Interviewer: What is the target, and where does the binder sit?

Designer: The target is GreA, a bacterial transcription elongation factor. The site is largely helical, with hydrophobic side chains set among charged ones. All structures and binding outcomes discussed here come from computation rather than measurement.

Interviewer: The target sequence is: MTPRRPISPEGLRKLQEEMDRLIRTERPAVIKEIEIALGHGDLSENAEYTYAKEKQALIETRIRDLQERLAACEVIDLNNRPKSDRIVFGCSVKIEDVDNGDQKIFTLLGQDEADISKGIISIDSPIGKALIGKEVNDVVEVKTPGGLKEYEVLEVS

The starting design, a 68-residue minibinder, is: DEEELKKLAEQFDHIMKNPASYSISQVRSLIKFAKDVAKNSKNPKRILVAKRMIEYLKLLLRIKENSQ

Modelled complex:
Amino acid sequence: MTPRRPISPEGLRKLQEEMDRLIRTERPAVIKEIEIALGHGDLSENAEYTYAKEKQALIETRIRDLQERLAACEVIDLNNRPKSDRIVFGCSVKIEDVDNGDQKIFTLLGQDEADISKGIISIDSPIGKALIGKEVNDVVEVKTPGGLKEYEVLEVS
Amino acid sequence: DEEELKKLAEQFDHIMKNPASYSISQVRSLIKFAKDVAKNSKNPKRILVAKRMIEYLKLLLRIKENSQ
Repeated sequence: MTPRRPISPEGLRKLQEEMDRLIRTERPAVIKEIEIALGHGDLSENAEYTYAKEKQALIETRIRDLQERLAACEVIDLNNRPKSDRIVFGCSVKIEDVDNGDQKIFTLLGQDEADISKGIISIDSPIGKALIGKEVNDVVEVKTPGGLKEYEVLEVS
Repeated sequence: DEEELKKLAEQFDHIMKNPASYSISQVRSLIKFAKDVAKNSKNPKRILVAKRMIEYLKLLLRIKENSQ
């Protein structure tokens, strides 16, 4: 079964912008850094050359990774999403930790656009999988690094 | 001074040679550390190494986060 890799239109745009920056700006810049470092003459002990080569390796790895991800992405149209009581891709949800009452708001999007500092979680994460299809007042159980956690769904929007 | 620069350069070299051995949490902490060094150091060479560390570590972080 071929894995599906859902992404919002904004998430796709961000991946494309990163790949374009790497290809158009960072790759040419590091090639120039290597040329400059080669002009210094002693390659085996040249810290500038070593840094430039290691940076180049990361840039090329990142470009290849982005190419693979972009080839696998399926864009989900969020503008015509029907209203639903159930959590689906693109929803924002408010949940409460049953044990201590802590409340968090998450937006469920694709694996490639997850960013916990912005409250964006992947639908493929343990908590994202547990929340998909649920409604307000449902309790979900999630395996986390700190153990099993129970959350109650408070709001879906 | 020269000893602090040597320690930072050795630390950065280890990161570059062993990128897989650092967790996402460790990479984030190292970025914060390197930013502090770049902000507070009075040694221009140390500032340069710290700035290179930040650039490298941010790229590494993107790779690690997208591989999970």

How do they meet?

Designer: The binder's third helix lays Y56, L59, L60 and I63 around target L58. Binder R52, E55 and R62 form salt bridges with target E48, K55 and E18, respectively, while F12 and M16 in the binder's first helix rest against target Y51. Each candidate makes substitutions in the running best, initially this binder, and they carry forward only if predicted binding improves.

Interviewer: What happens with K to E at position 39, V to L at position 49 and S to F at position 67?

Designer: Predicted binding is reduced. Binder K39 and V49 have no stable target contacts beforehand, and S67, in the tail, only grazes target R69. The candidate cannot be placed reliably on the target, and the old contacts do not explain the loss.

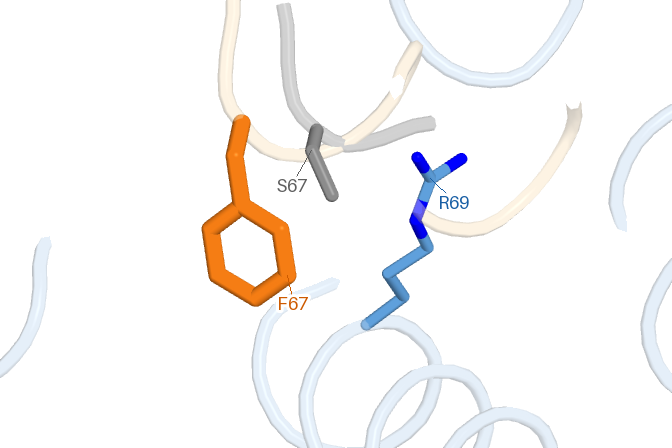
S to F at position 67 near target R69, with the old side chain gray, the new one orange and target residues blue. Dashes in these pictures mark polar contacts in a single prediction; the text goes by what most predictions agree on, which may be fewer bonds.

Interviewer: And D to G at position 13, Y to W at position 56 and L to I at position 59?

Designer: That is a large predicted loss, with no dependable bound structure. Binder Y56 and L59 both lie against target L58, where a larger ring or an altered branch may fit badly. Glycine could also weaken the first helix.

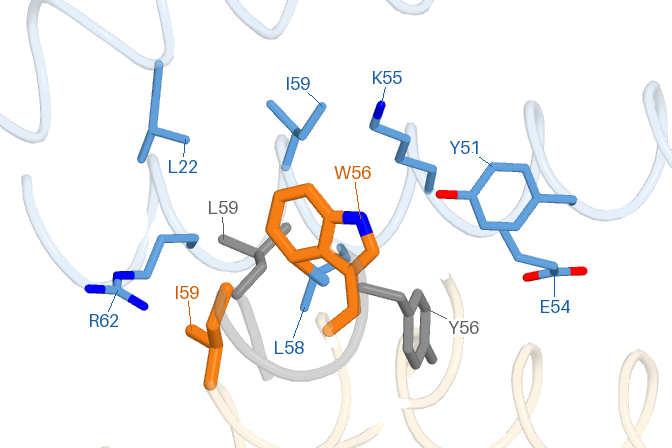
Y to W at position 56 and L to I at position 59, with target E54, L58, I59 and R62.

Interviewer: How about L to M at position 59, R to H at position 62 and N to V at position 66?

Designer: The set is computed to be unfavorable, and its placement is uncertain. Histidine, shorter and mostly neutral, is unlikely to keep the salt bridge to target E18. The other substitutions alter residues that both touch target R62, so the blame cannot be divided.

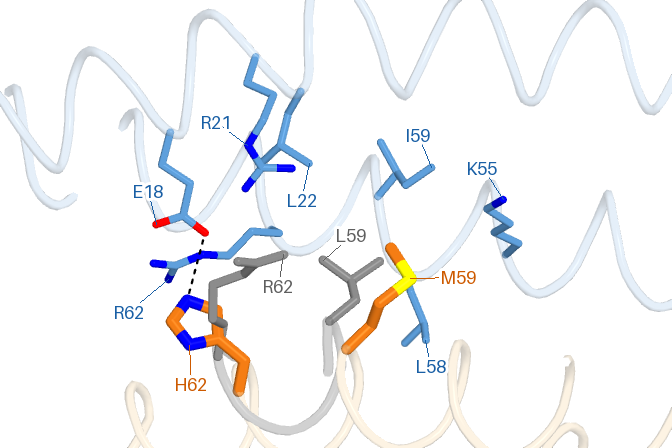
L to M at position 59 and R to H at position 62, with target E18, L58, I59 and R62.

Interviewer: What about M to L at position 16 with I to F at position 63?

Designer: The pair is predicted to be harmful. In the running best, binder M16 touches target Y51 and E54, and binder I63 touches target L58, T61 and R62. Both replacements stay hydrophobic, so shape may be at issue, but there is no trustworthy complex to show where.

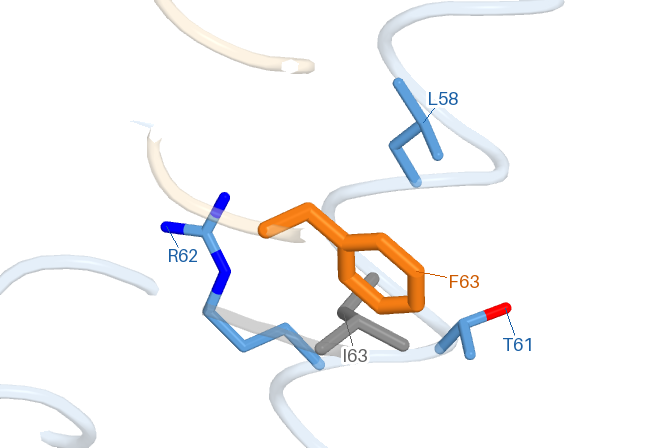
I to F at position 63, with target L58, T61 and R62.

Interviewer: And R to L at position 52 with N to T at position 66?

Designer: Predicted binding is reduced, and the new contacts are unclear. Binder R52 pairs with target E48 and leans on target Y51, and leucine cannot supply that charge. Threonine may also disturb the contacts with target R62 and R69.

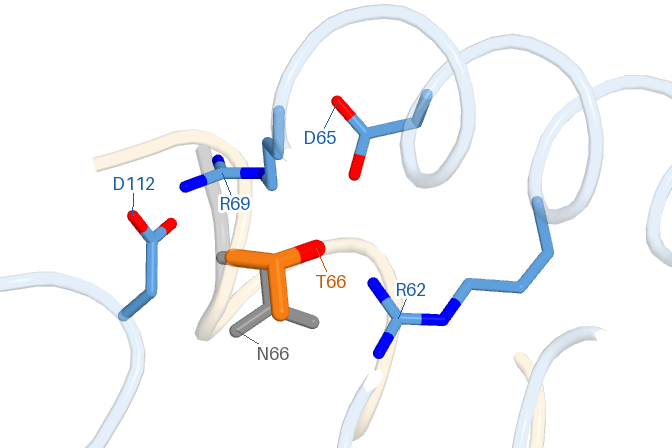
N to T at position 66, overlaid on the earlier pose, with target R62, D65, R69 and D112.

Interviewer: What comes of F to K at position 12, R to F at position 52 and R to Q at position 62?

Designer: They bring a large predicted loss, with no settled placement. The arginines that pair with target E48 and E18 are both gone, and a charged chain replaces a ring against target Y51. Any of these could contribute.

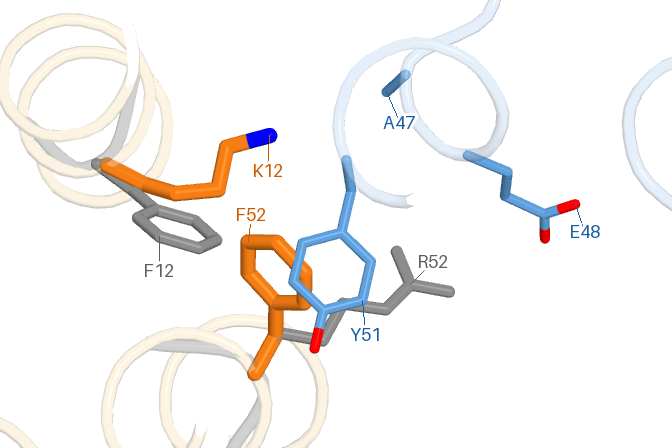
R to F at position 52 and F to K at position 12, overlaid on the earlier pose, with target A47, E48 and Y51.

Interviewer: How do R to W at position 52, L to I at position 59 and I to Y at position 63 fare?

Designer: They are computed to be strongly unfavorable. Tryptophan cannot form the salt bridge to target E48, and the other two reshape the surface facing target L58. Without a reliable complex, these remain possible causes only.

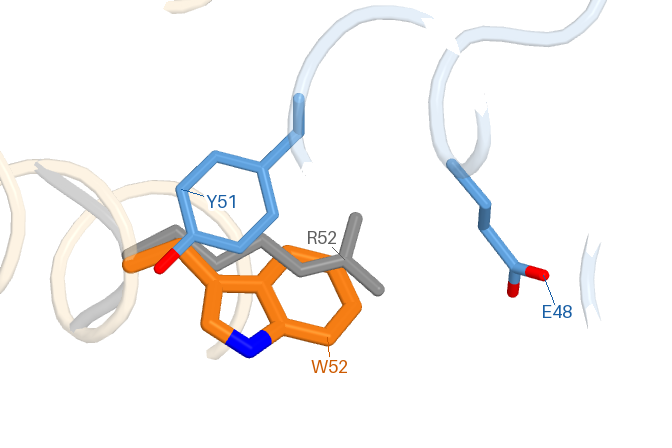
R to W at position 52, overlaid on the earlier pose, with target E48 and Y51.

Interviewer: And L to E at position 59, I to T at position 63 and S to D at position 67?

Designer: Predicted binding is sharply reduced, and no clear binding mode emerges. Binder L59 and I63 help cover the hydrophobic patch at target L58 and I59. Burying a carboxylate and a hydroxyl there probably costs favorable interactions with water.

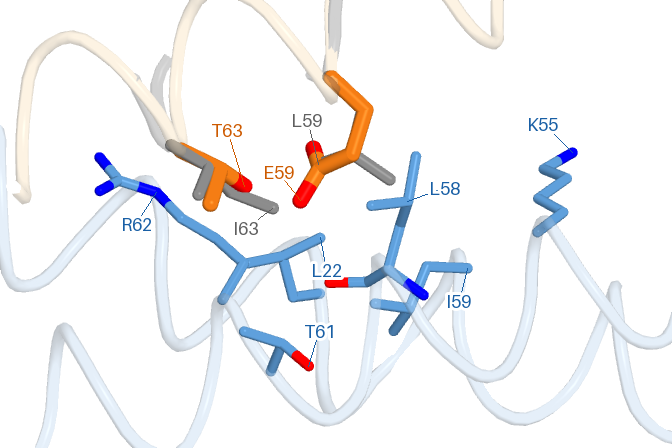
L to E at position 59 and I to T at position 63, overlaid on the earlier pose, with target L58, I59 and R62.

Interviewer: What about I to F at position 63 with S to F at position 67?

Designer: That is a large predicted gain, and it becomes the running best. The binder shifts, and its F63 reaches target L22 and I59 while keeping L58 and R62. Binder F67 rests against target R69, which serine only grazed, and binder Y56 picks up target Y51. Binder E55 stops packing against target K55, and binder N66 loses its backbone hydrogen bond to target R69. The rings plausibly bury more hydrophobic surface, though each also appears in an earlier losing candidate, so neither earns the credit alone.

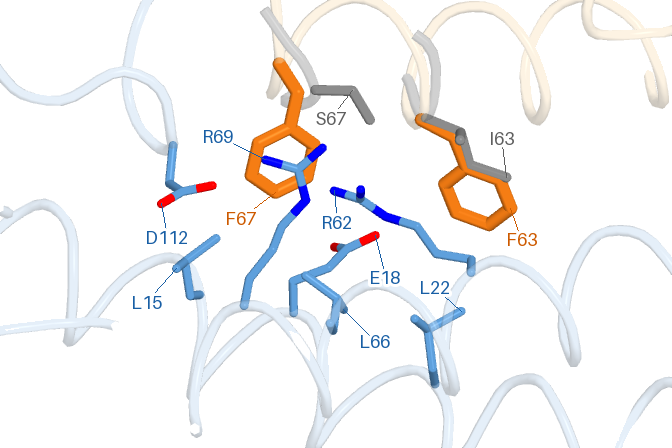
I to F at position 63 and S to F at position 67, with the old binder overlaid on the new pose, near target L15, L22, R62, L66 and R69.

Interviewer: And H to E at position 14 with M to L at position 16?

Designer: The pair is predicted to be very harmful, and its position on the target is unresolved. Binder H14 has no lasting contact, while M16 touches target E54. Leucine at 16 now features in two losses, hinting that flexible methionine fits better, though neither candidate isolates it.

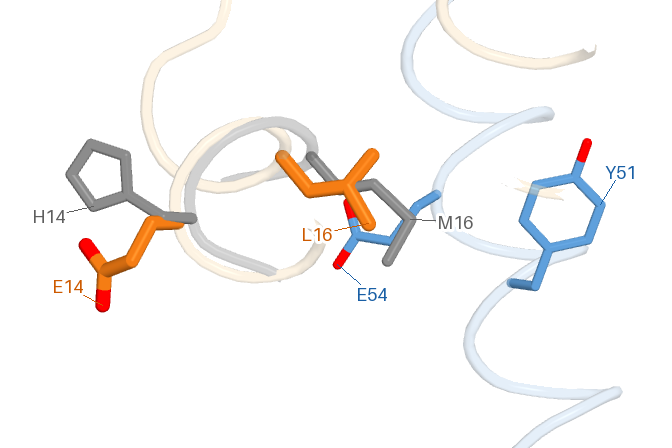
M to L at position 16 and H to E at position 14, overlaid on the earlier pose, with target Y51 and E54.

Interviewer: What follows from R to E at position 52, R to I at position 62 and F to L at position 63?

Designer: Predicted binding is greatly reduced, with no credible placement. Glutamate would probably repel target E48, isoleucine gives up salt bridges that now reach both target E18 and E26, and leucine offers less surface to the patch around target L22.

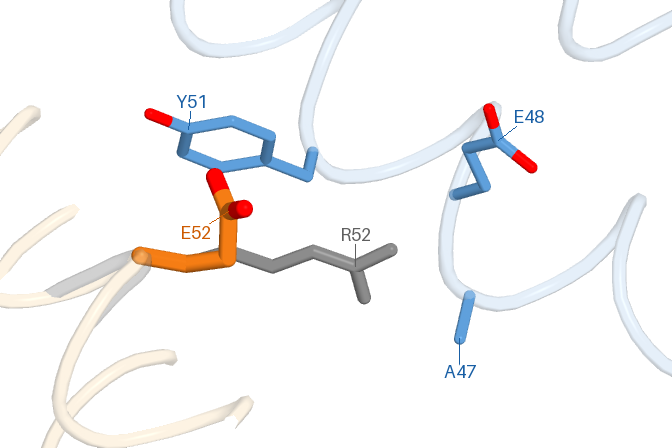
R to E at position 52, overlaid on the earlier pose, with target A47, E48 and Y51.

Interviewer: How about F to S at position 12 with F to V at position 63?

Designer: The predicted loss is large. One lost ring lay against target Y51, the other among target L22, L58 and I59. Smaller side chains presumably leave gaps, although the new arrangement is uncertain.

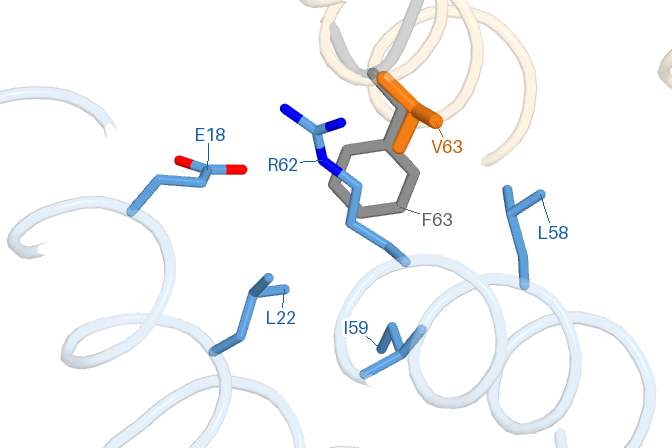
F to V at position 63, overlaid on the earlier pose, with target L22, L58, I59 and R62.

Interviewer: And R to H at position 52, Y to H at position 56 and F to R at position 67?

Designer: They are computed to be highly unfavorable, and give no dependable complex. The histidines may be too small to maintain packing around target Y51, and the new arginine would bring positive charge toward target R69.

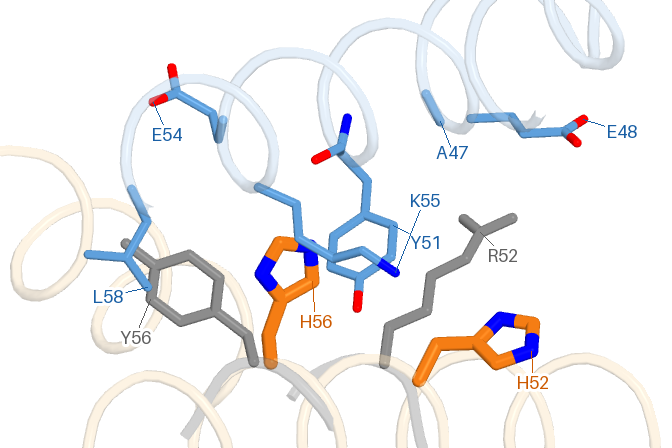
Y to H at position 56 and R to H at position 52, overlaid on the earlier pose, with target E48, Y51 and L58.

Interviewer: What about F to Y at position 12, R to S at position 52 and F to W at position 63?

Designer: Predicted binding is reduced, and the binder sits differently. Its Y12 meets target K53 instead of Y51, its S52 meets target Y49 instead of E48 and Y51, and its W63 finds no consistent partner. Tryptophan may be too bulky for the hydrophobic patch, but any of the three could drive the move.

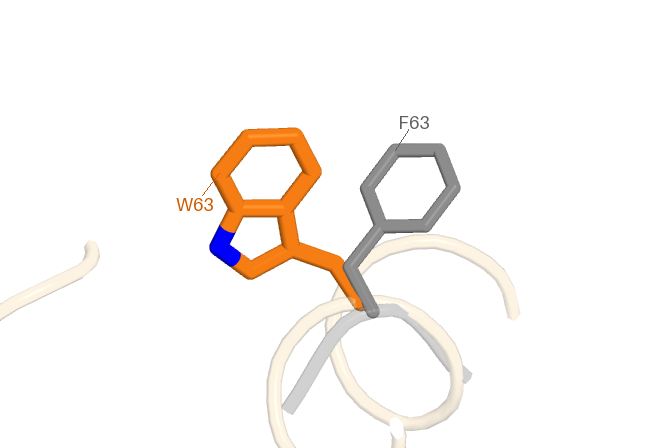
F to W at position 63, with the old binder overlaid on the new pose and no target residue near enough to draw.

Interviewer: How do A to R at position 9, K to Q at position 32 and N to T at position 66 fare?

Designer: They are predicted to be helpful, and all three join the running best. Binder T66 hydrogen bonds to target R62, including through backbone, where asparagine made only glancing contact. Binder R9 brushes target Y51, and Q32, like the lysine before it, has no regular contact. Binder R52 regains its salt bridge to target E48, while target Y51 loses its hydrogen bond from binder E55 and its packing with binder Y56. Threonine is a plausible contributor, but it also appears in an earlier loss.

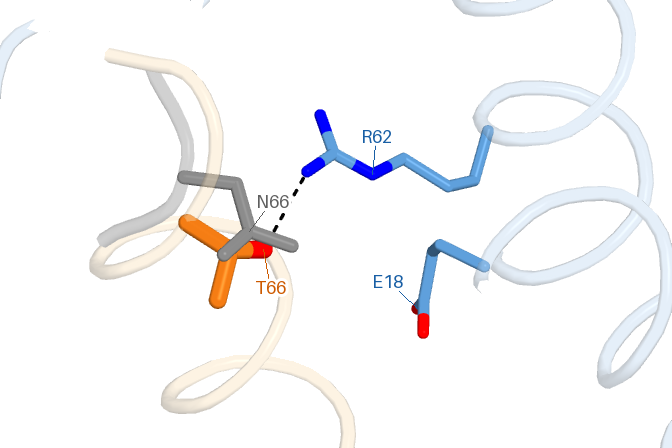
N to T at position 66, with target E18 and R62.

Interviewer: And R to F at position 9 with V to L at position 49?

Designer: That is a large predicted loss. Both old residues skim target Y51, and neither replacement holds a contact. Binder Y56 loses its packing against target E54, while binder E55 recovers its hydrogen bond to target Y51. These modest changes do not explain so large a drop.

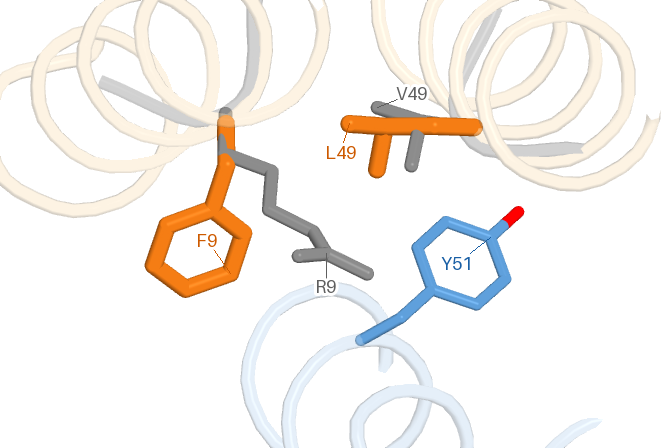
R to F at position 9 and V to L at position 49, with target Y51.

Interviewer: What happens with V to Y at position 49, L to A at position 59 and Q to H at position 68?

Designer: Predicted binding is much reduced, with no reliable placement. Binder V49 and Q68 touch the target only lightly, whereas L59 sits against target K55 and I59. A gap left by alanine is a reasonable suspect.

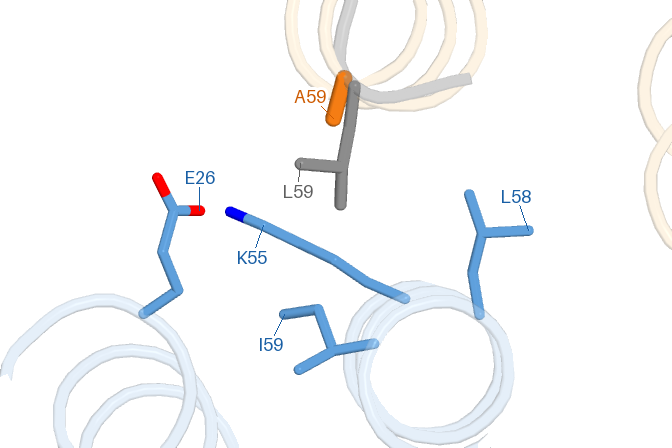
L to A at position 59, overlaid on the earlier pose, with target E26, K55, L58 and I59.

Interviewer: And F to M at position 12, E to D at position 55 and R to Q at position 62?

Designer: The set is predicted to be very harmful. Binder M12 keeps the contact with target Y51. Binder D55, still near the like charge of target E33, adds a hydrogen bond to target Y51 and a salt bridge to target K55. Binder Q62, however, merely grazes target R21, and losing the salt bridges to target E18 and E26 probably outweighs those additions.

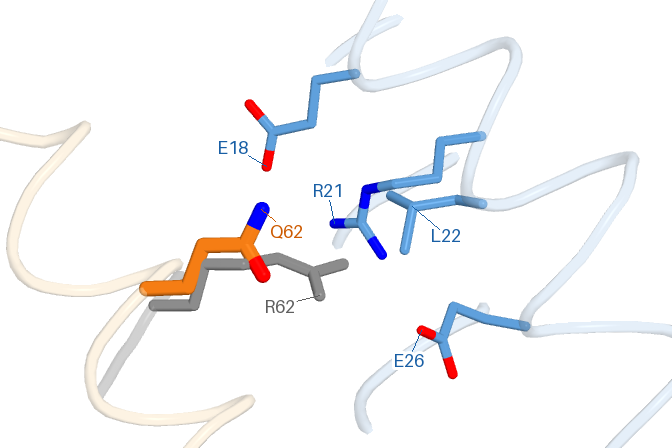
R to Q at position 62, with target E18, R21, L22 and E26.

Interviewer: Which design is best overall?

Designer: It is the one carrying R9, Q32, F63, T66 and F67, with a confidently modelled interface and a large predicted gain over the start. Its sequence is: DEEELKKLREQFDHIMKNPASYSISQVRSLIQFAKDVAKNSKNPKRILVAKRMIEYLKLLLRFKETFQ

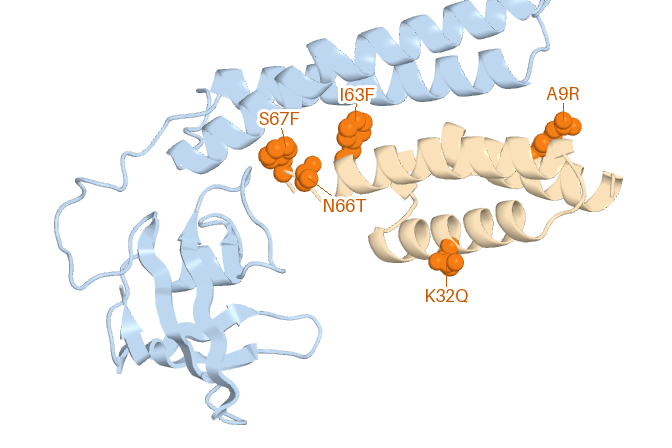
The final complex, with the target pale blue, the binder pale orange and side chains that differ from the start as orange spheres.

Interviewer: So what does this target want from a binder?

Designer: The predictions favor a hydrophobic face on the third helix, with binder Y56, L59, L60 and F63 covering target L22, L58 and I59. Binder F67 extends that face, reaching target L15 and L66 in the final design, and T66 hydrogen bonds to target R62. They also favor arginine at binder position 52 for target E48 and at 62 for target E18 and E26, with binder F12 and M16 against target Y51.

Because the substitutions come in groups, each preference is an inference. Still, the predictions argue against removing either arginine, putting small or polar side chains at binder positions 12, 59 or 63, or enlarging the rings at 56 or 63 to tryptophan.